How can an antibody grip a helical surface where oily side chains lie among acids, bases and amides? It must cover the nonpolar patches while leaving the polar groups with partners or access to water. The target here is a DUF2470 domain-containing protein from an Actinomycetes bacterium.

Target sequence: MSFDPEIVAGVCGYMNSNQAENNVFMVQWLGERREATSATMIGFDETGVDFSARVGDEETVVRLPWTHEISTRDEVREQLFVLLDRAMQVYEP

Starting antibody Fv: VH: EVQLVESGGGLVQPGGSLRLSCAASGLTIEKDDMRWVRQAPGKGLEWVSLILYSGRTNYADSVKGRFIISRHNSKNILYLQMNSLRAEDTAVYFCARDDFDKGLDVWGQGTAVTVSA VL: DIQLTQSPSFLSASVGDRVTITCRASQGINNLLAWYQQKPGRAPKLLIYAASILQSGVPSRFSGSGSGTVFTLTISSLQPEDFATYYCQQLYSFPFTFGQGTKLEIK

This is the structural model for those sequences.
């Protein structure tokens, strides 16, 4: 089961152009790559979201799971806020 | 049903202040990106201010330093404190939810502000 | 800031006509463009997002196309209730600017 490609492109594009700090933040604290300097959202499906994260000189794919299987764009938005909430909870300044 | 209802508009003299309110139902203002957008009589849409999920705020240059966006999480209300009002601030003010790449998918009905001597 | 220029600014058409409105961005914005309809005295209503995706509850006579810098909104068979002003908005780069609007009048 997959999302309409235009939906995936729209959400990823928005997150990459306007929420890049939040992409990095989620990868650092939920993806356990504290040294990551950038993170590009490259796609998502019914079970999670994928980022391409830069760590040092390398790019690595980081998968963050949703809390449950989802099927709608509204659920993707809700789950991204859940991930941001979780990152804020584990964040140690 | 998701609703946004603005209030607090009215007639005010130049240099005066007003606080606009936007009451939400069916959505949680604390957990959304929210905006104020205005429309002067006979004119187009102009963004005014935003507050992101994170609490970060931003303002159009024309209102920066005079307007303050804020929210009251337990009352589920978005505010716009407007100070040092000018004639060019005369407009209908809308609150709206920002839904990522969808833009503004939920709008209130607007509240009118008239700044006149 | 990214400027959006709509053309035409003003359009007069008859019921049943096919109407096309263009939005041109001052730089590439991928597909991150939304279209709104606003009737006099009312709040804008989202019609199209991501350039081509129809918002729920919007009649199928509305469609959007384009990417990069040039985008179009099309009404395939104009109805009396389509008399309104139409705005585009880019969601690529803050601030998320609007086009100046296109006022559609029914002949």
């Amino acid at each position: 089961m997959s999302f309409d490609p235009e939906i995936v492109a729209g959400v990823c594009g928005y997150m990459n152009s306007n929420q890049a700090e939040n992409n990095v933040f989620m990868v650092q604290w939920l993806g356990e790559r504290r040294e990551a300097t950038s993170a590009t959202m490259i796609g998502f499906d019914e079970t999670g979201v994928d980022f391409s994260a830069r760590v040092g000189d390398e790019e690595t794919v980081v998968r963050l799971p949703w809390t449950h299987e989802i099927s709608t764009r509204d659920e993707v938005r809700e789950q991204l806020f859940v991930l941001l909430d979780r990152a804020m909870q584990v964040y140690e300044p | 049903e998701v609703q946004l209802v603005e209030s607090g508009g009215g007639l005010v003299q130049p240099g005066g202040s007003l606080r606009l309110s936007c009451a939400a139902s069916g959505l949680t203002i604390e957990k959304d990106d929210m905006r104020w957008v205005r429309q002067a009589p006979g004119k187009g849409l102009e963004w005014v201010s935003l507050i992101l999920y994170s609490g970060r705020t931003n303002y159009a240059d024309s209102v920066k330093g005079r307007f303050i966006i804020s929210r009251h999480n337990s009352k589920n209300i978005l505010y716009l404190q407007m100070n040092s009002l000018r004639a060019e601030d005369t407009a209908v003010y809308f609150c709206a939810r920002d839904d990522f790449d969808k833009g503004l998918d939920v709008w209130g009905q607007g509240t009118a502000v008239t700044v006149s001597a | 800031d990214i400027q959006l220029t709509q053309s035409p600014s003003f359009l007069s058409a008859s019921v049943g006509d096919r109407v096309t409105i263009t939005c041109r961005a001052s730089q590439g914005i991928n597909n991150l463009l939304a279209w709104y309809q606003q009737k006099p005295g009312r709040a804008p209503k989202l019609l199209i997002y991501a350039a081509s995706i129809l918002q729920s509850g919007v009649p199928s006579r509305f469609s959007g196309s384009g990417s990069g810098t040039v985008f179009t909104l099309t009404i395939s068979s104009l109805q009396p209730e389509d008399f309104a002003t139409y705005y585009c908005q880019q969601l690529y780069s803050f601030p998320f600017t609007f086009g100046q609007g296109t006022k559609l009048e029914i002949k």

All structures and binding effects here come from a model, with nothing tested at the bench. H: and L: mark the antibody's heavy and light chains, each numbered sequentially, and unprefixed residues belong to the target. Each variant is compared with the parent sequence, the best design up to that point.

## Variant 1

Q: What does mutating L:Phe94 to Leu in CDR-L3 do?

A: It is predicted to be neutral, and the parent stays. Either side chain only grazes Asn18, so the ring probably contributes little.

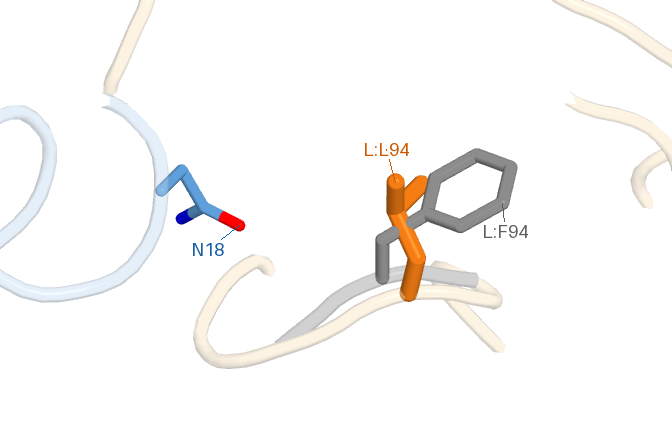
L:Phe94 to Leu beside Asn18, with the old side chain gray, the new one orange and target residues blue. These views use one predicted model apiece and draw its polar contacts as dashes; the text counts only contacts that most of the models share.

## Variant 2

Q: How does H:Tyr53 to Trp in CDR-H2 fare with L:Ser93 to Arg?

A: Predicted binding is essentially unchanged, so neither is kept. H:Tyr53 lies against Phe81 and Asp85, hydrogen bonding to the latter. Trp loses that bond but reaches Leu84, perhaps an even trade. L:Arg93, like the serine, only brushes Asn18.

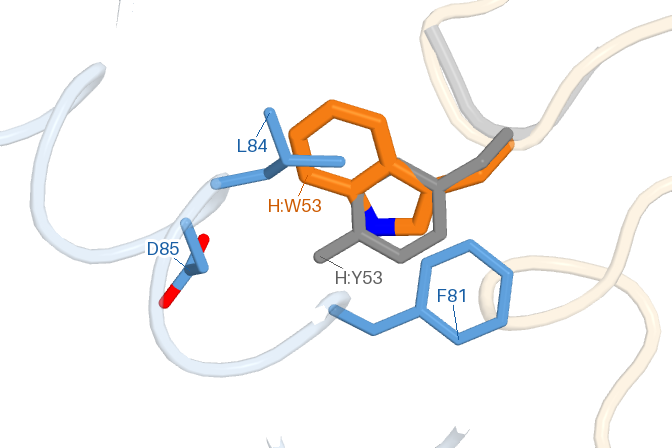
H:Tyr53 to Trp with Phe81, Leu84 and Asp85.

## Variant 3

Q: What follows from H:Asp101 to Arg in CDR-H3?

A: The change is predicted to be neutral and is not kept. Asp rests on Gly10 and Val11 and forms a salt bridge with Arg73. Arg instead hydrogen bonds to Asn22 and contacts Phe25, Leu84 and Met88. The antibody docks differently, so this does not show that the original site tolerates a positive charge.

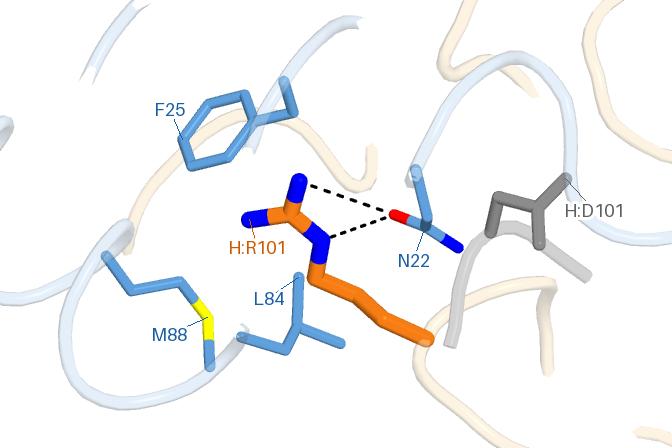
H:Asp101 to Arg near Asn22, Phe25, Leu84 and Met88, with the parent overlaid on the new pose.

## Variant 4

Q: What if H:Tyr53 to Val, H:Asp99 to Glu and H:Asp101 to Ser are combined?

A: Predicted binding is far weaker, and the parent stays. No reliable pose emerges. In the parent, H:Asp99 pairs with Arg73 and Arg77. Altering it while removing a ring and another acid may disturb too many supports at once.

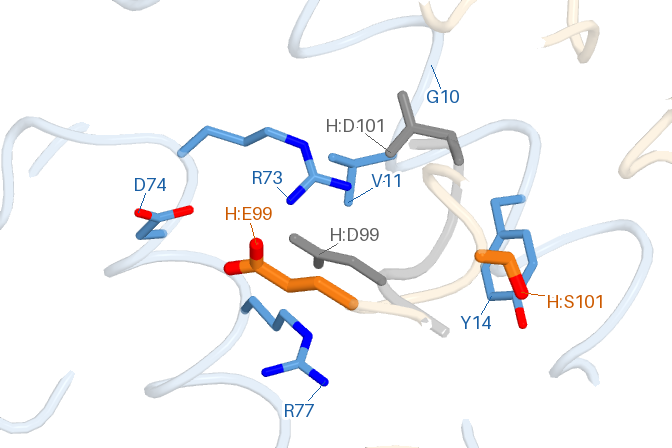
H:Asp101 to Ser and H:Asp99 to Glu near Val11, Arg73 and Arg77, overlaid on the parent's pose.

## Variant 5

Q: What is the effect of L:Ile53 to Phe in CDR-L2?

A: The modelled interface deteriorates, and Ile stays. Both residues contact Glu6 and Ile7. Elsewhere, L:Tyr92 loses its packing on Ser17 and backbone bond to Asn18, while the heavy chain gains contacts. The bulkier ring may shift the antibody's seating.

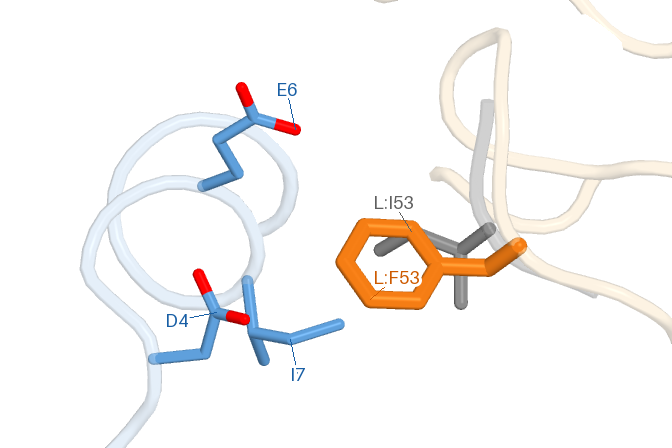
L:Ile53 to Phe with Asp4, Glu6 and Ile7.

## Variant 6

Q: How do H:Asp99 to Pro and H:Phe100 to Tyr fare together?

A: The pair is predicted to be strongly deleterious and is dropped. The model cannot place it with confidence. Proline lacks the charge for the arginine salt bridges and constrains the backbone. Tyr adds a hydroxyl where Phe nestles among Tyr14, Met15, Arg77, Leu80 and Phe81. Either could be responsible.

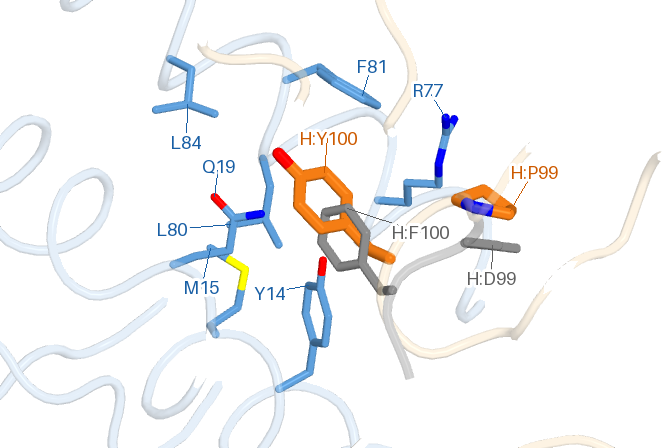
H:Phe100 to Tyr and H:Asp99 to Pro near Tyr14, Met15, Arg77 and Phe81.

## Variant 7

Q: What comes of H:Phe100 to Leu with L:Phe96 to Trp?

A: Predicted binding is stronger, and both enter the parent sequence. Leu retains only Tyr14 and Arg77 as partners. L:Phe96 contacts Tyr14 and Asn18, whereas Trp leaves Tyr14 and adds a hydrogen bond to Asn18. H:Tyr53 also reaches Leu84. The new bond may help, but the two mutations' effects cannot be separated.

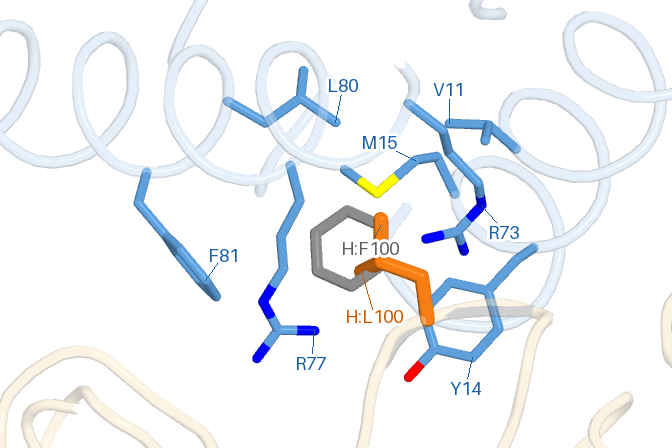
H:Phe100 to Leu among Tyr14, Met15, Arg77, Leu80 and Phe81.

## Variant 8

Q: What happens with H:Asp32 to Ala in CDR-H1 plus H:Lys102 to Tyr?

A: The modelled interface deteriorates sharply, so the parent stays. Ala gives up the salt bridge to Arg77. Tyr still leans on Arg73, without lysine's like charge, but L:Tyr49 loses Arg73 and L:Ile53 loses Ile7. New contacts elsewhere apparently fail to compensate.

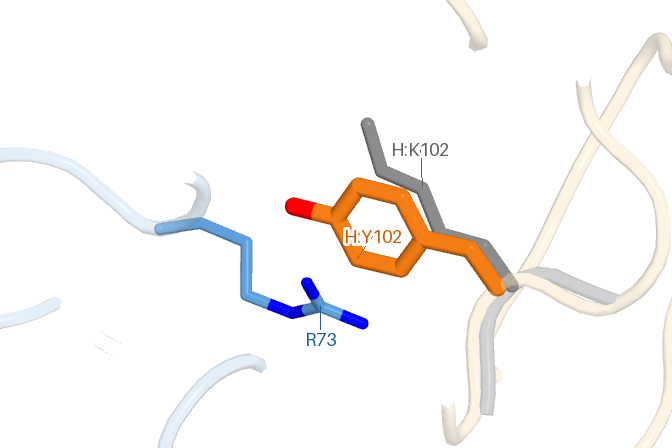
H:Lys102 to Tyr beside Arg73.

## Variant 9

Q: And H:Asp32 to Asn alone?

A: This is predicted to be beneficial and is carried forward. The salt bridge to Arg77 fades to a glancing contact, L:Trp96 gains Tyr14, and H:Tyr53 loses Leu84. These shifts do not clearly explain the gain, but losing that bridge is unlikely by itself to account for variant 8.

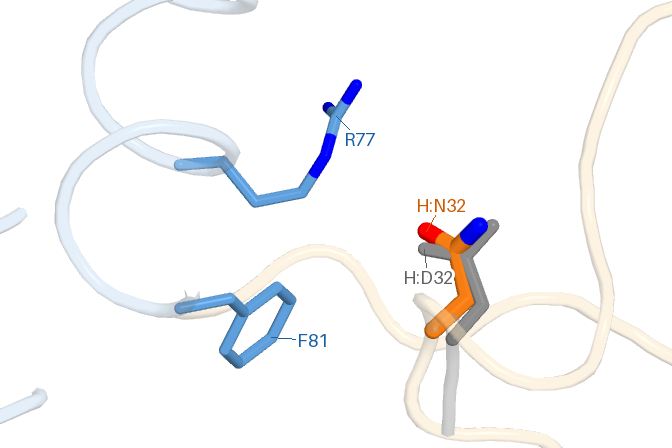
H:Asp32 to Asn with Arg77 and Phe81.

## Variant 10

Q: What does L:Ile53 to Lys do alongside L:Trp96 to Ile?

A: Predicted binding is much weaker, and neither is kept. Lys trades packing against Glu6 and Ile7 for a salt bridge with Asp4. L:Ile96 loses Tyr14 and the hydrogen bond to Asn18. An ion pair seems a poor substitute for this combined loss.

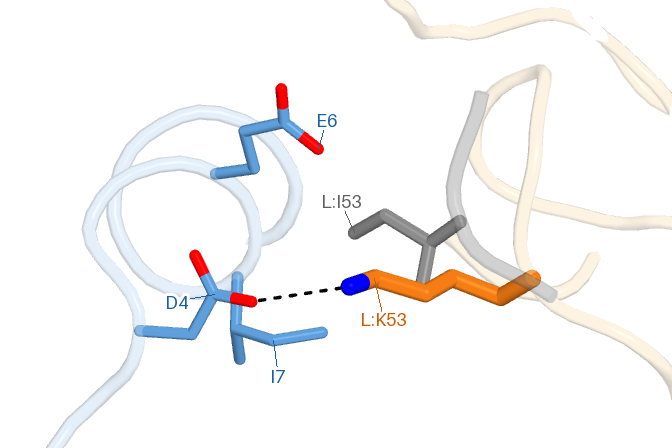
L:Ile53 to Lys near Asp4, Glu6 and Ile7.

## Variant 11

Q: How do H:Tyr53 to Phe, H:Asp99 to Glu and L:Tyr92 to Trp fare?

A: They are predicted to be deleterious together, and the parent stays. Glu preserves the contacts of Asp, including both salt bridges. Phe gains Leu84 but loses Asp85, having no hydroxyl to offer it, and L:Trp92 loses the backbone bond to Asn18. These polar losses are plausible causes, though neither is isolated.

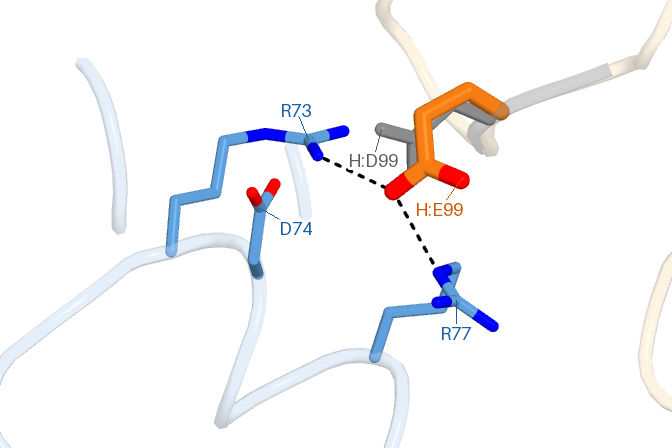
H:Asp99 to Glu with Arg73, Asp74 and Arg77.

## Variant 12

Q: What about H:Tyr53 to Ile, H:Leu100 to Gln and L:Tyr92 to Ser?

A: The modelled interface deteriorates, and all are dropped. Ile keeps only Phe81, Gln keeps only Tyr14, and Ser loses the backbone bonds to Ser17 and Asn18. The thinner coverage probably outweighs gains such as a salt bridge from H:Lys102 to Asp74.

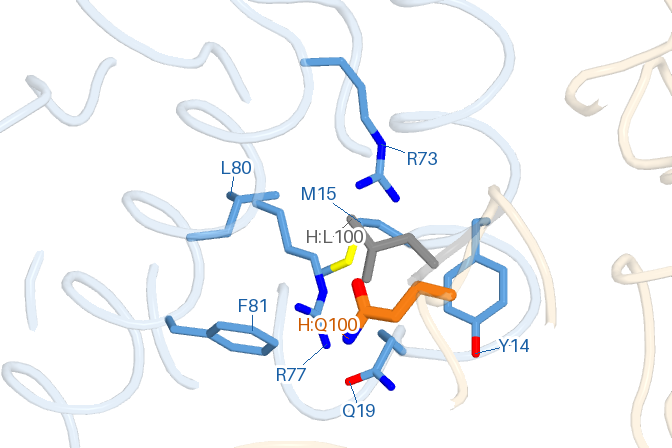
H:Leu100 to Gln near Tyr14, Arg77 and Phe81.

## Variant 13

Q: What results from H:Leu52 to Lys, H:Asp98 to Glu and H:Leu104 to Pro?

A: The modelled interface improves, and all three join the parent sequence. None of the old residues holds a stable target contact. Lys now hydrogen bonds to the Asn18 backbone, lies along Gln19 and pairs with Glu21. Glu skims Tyr14, and Pro stays clear of the target.

Elsewhere, H:Asp33 gains Gln19 and Phe81, H:Tyr53 reaches Met88, and L:Tyr92 releases Ser17 and Asn18. Lys makes the most visible additions, but the other two could act by reshaping CDR-H3.

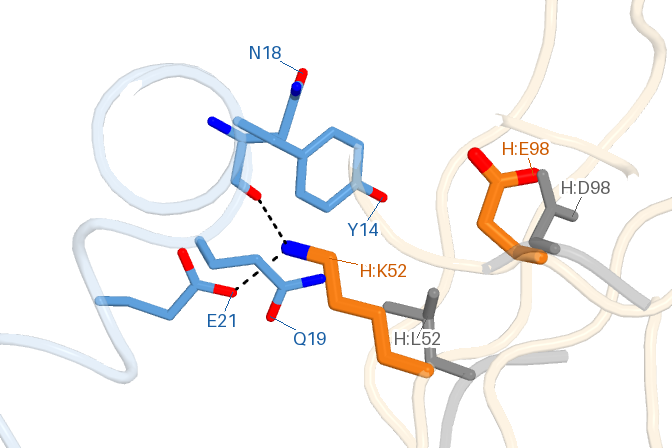
H:Leu52 to Lys and H:Asp98 to Glu with Tyr14, Asn18, Gln19 and Glu21.

## Variant 14

Q: How does H:Tyr53 to Leu fare with H:Leu100 to Gln?

A: Predicted binding is far weaker, so the parent stays. There is no dependable pose to inspect. In the parent, H:Tyr53 spans Phe81, Leu84, Asp85 and Met88, while H:Leu100 contacts Val11, Tyr14 and Arg77. A smaller side chain at one and a polar amide at the other probably suit these surfaces poorly.

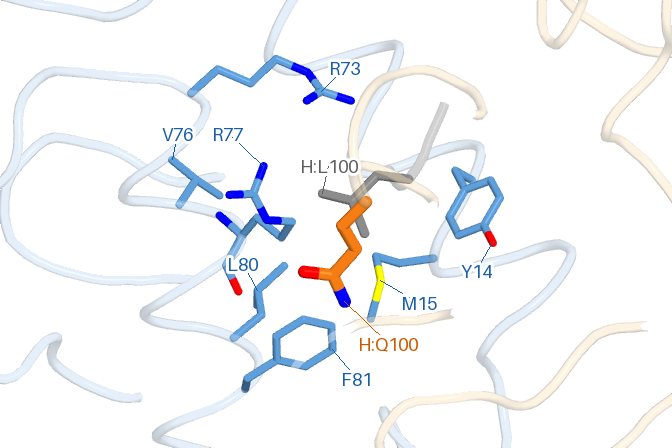
H:Leu100 to Gln near Tyr14, Arg77 and Phe81, overlaid on the parent's pose.

## Variant 15

Q: What does the charge reversal H:Lys52 to Glu do?

A: It is predicted to be neutral, and Lys stays. Glu loses the Glu21 salt bridge but hydrogen bonds to Gln19, while H:Arg56 takes over the Asn18 backbone. This polar patch seems to accept either charge, so the bridge appears dispensable.

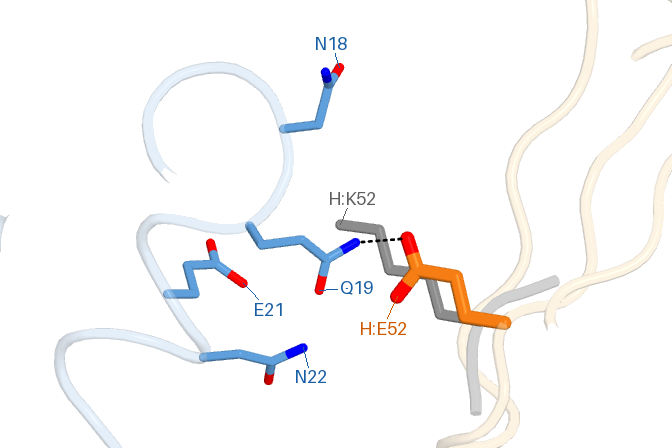
H:Lys52 to Glu with Asn18, Gln19, Glu21 and Asn22.

## What the target asks of a binder

The best design is variant 13, with a confidently modelled interface and far stronger predicted binding than the start. It carries H:Asn32, H:Lys52, H:Glu98, H:Leu100, H:Pro104 and L:Trp96.

Final sequence: VH: EVQLVESGGGLVQPGGSLRLSCAASGLTIEKNDMRWVRQAPGKGLEWVSLIKYSGRTNYADSVKGRFIISRHNSKNILYLQMNSLRAEDTAVYFCAREDLDKGPDVWGQGTAVTVSA VL: DIQLTQSPSFLSASVGDRVTITCRASQGINNLLAWYQQKPGRAPKLLIYAASILQSGVPSRFSGSGSGTVFTLTISSLQPEDFATYYCQQLYSFPWTFGQGTKLEIK

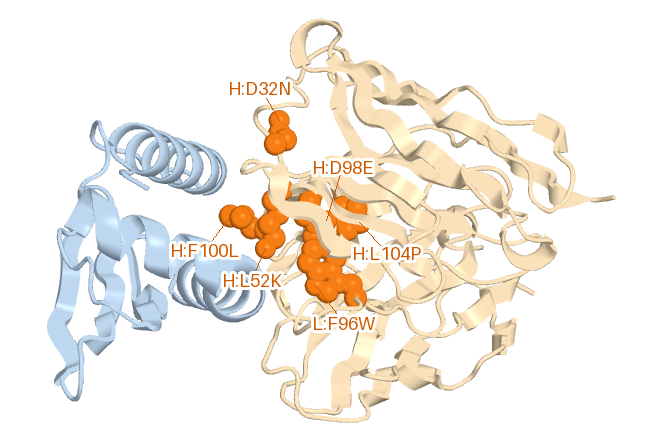
The final complex, with the target pale blue, the antibody pale orange and side chains that differ from the start as orange spheres.

The predictions favor a nonpolar H:Leu100 against Tyr14, flanked by H:Asp99 and H:Asp101, whose charges meet the target's arginines. They favor L:Trp96 for both packing and hydrogen bonding at Asn18, Tyr or Trp at H:53 over Phe81, and L:Ile53 against Glu6 and Ile7. H:52 accepts a long polar side chain of either charge, and H:32 does better with Asn than Asp.

They disfavor Phe at L:53. On evidence from combined mutations only, they also discourage aliphatic residues at H:53, Gln at H:100, Pro at H:99 and Ile at L:96. Above all, they advise against giving up close packing merely to gain a salt bridge.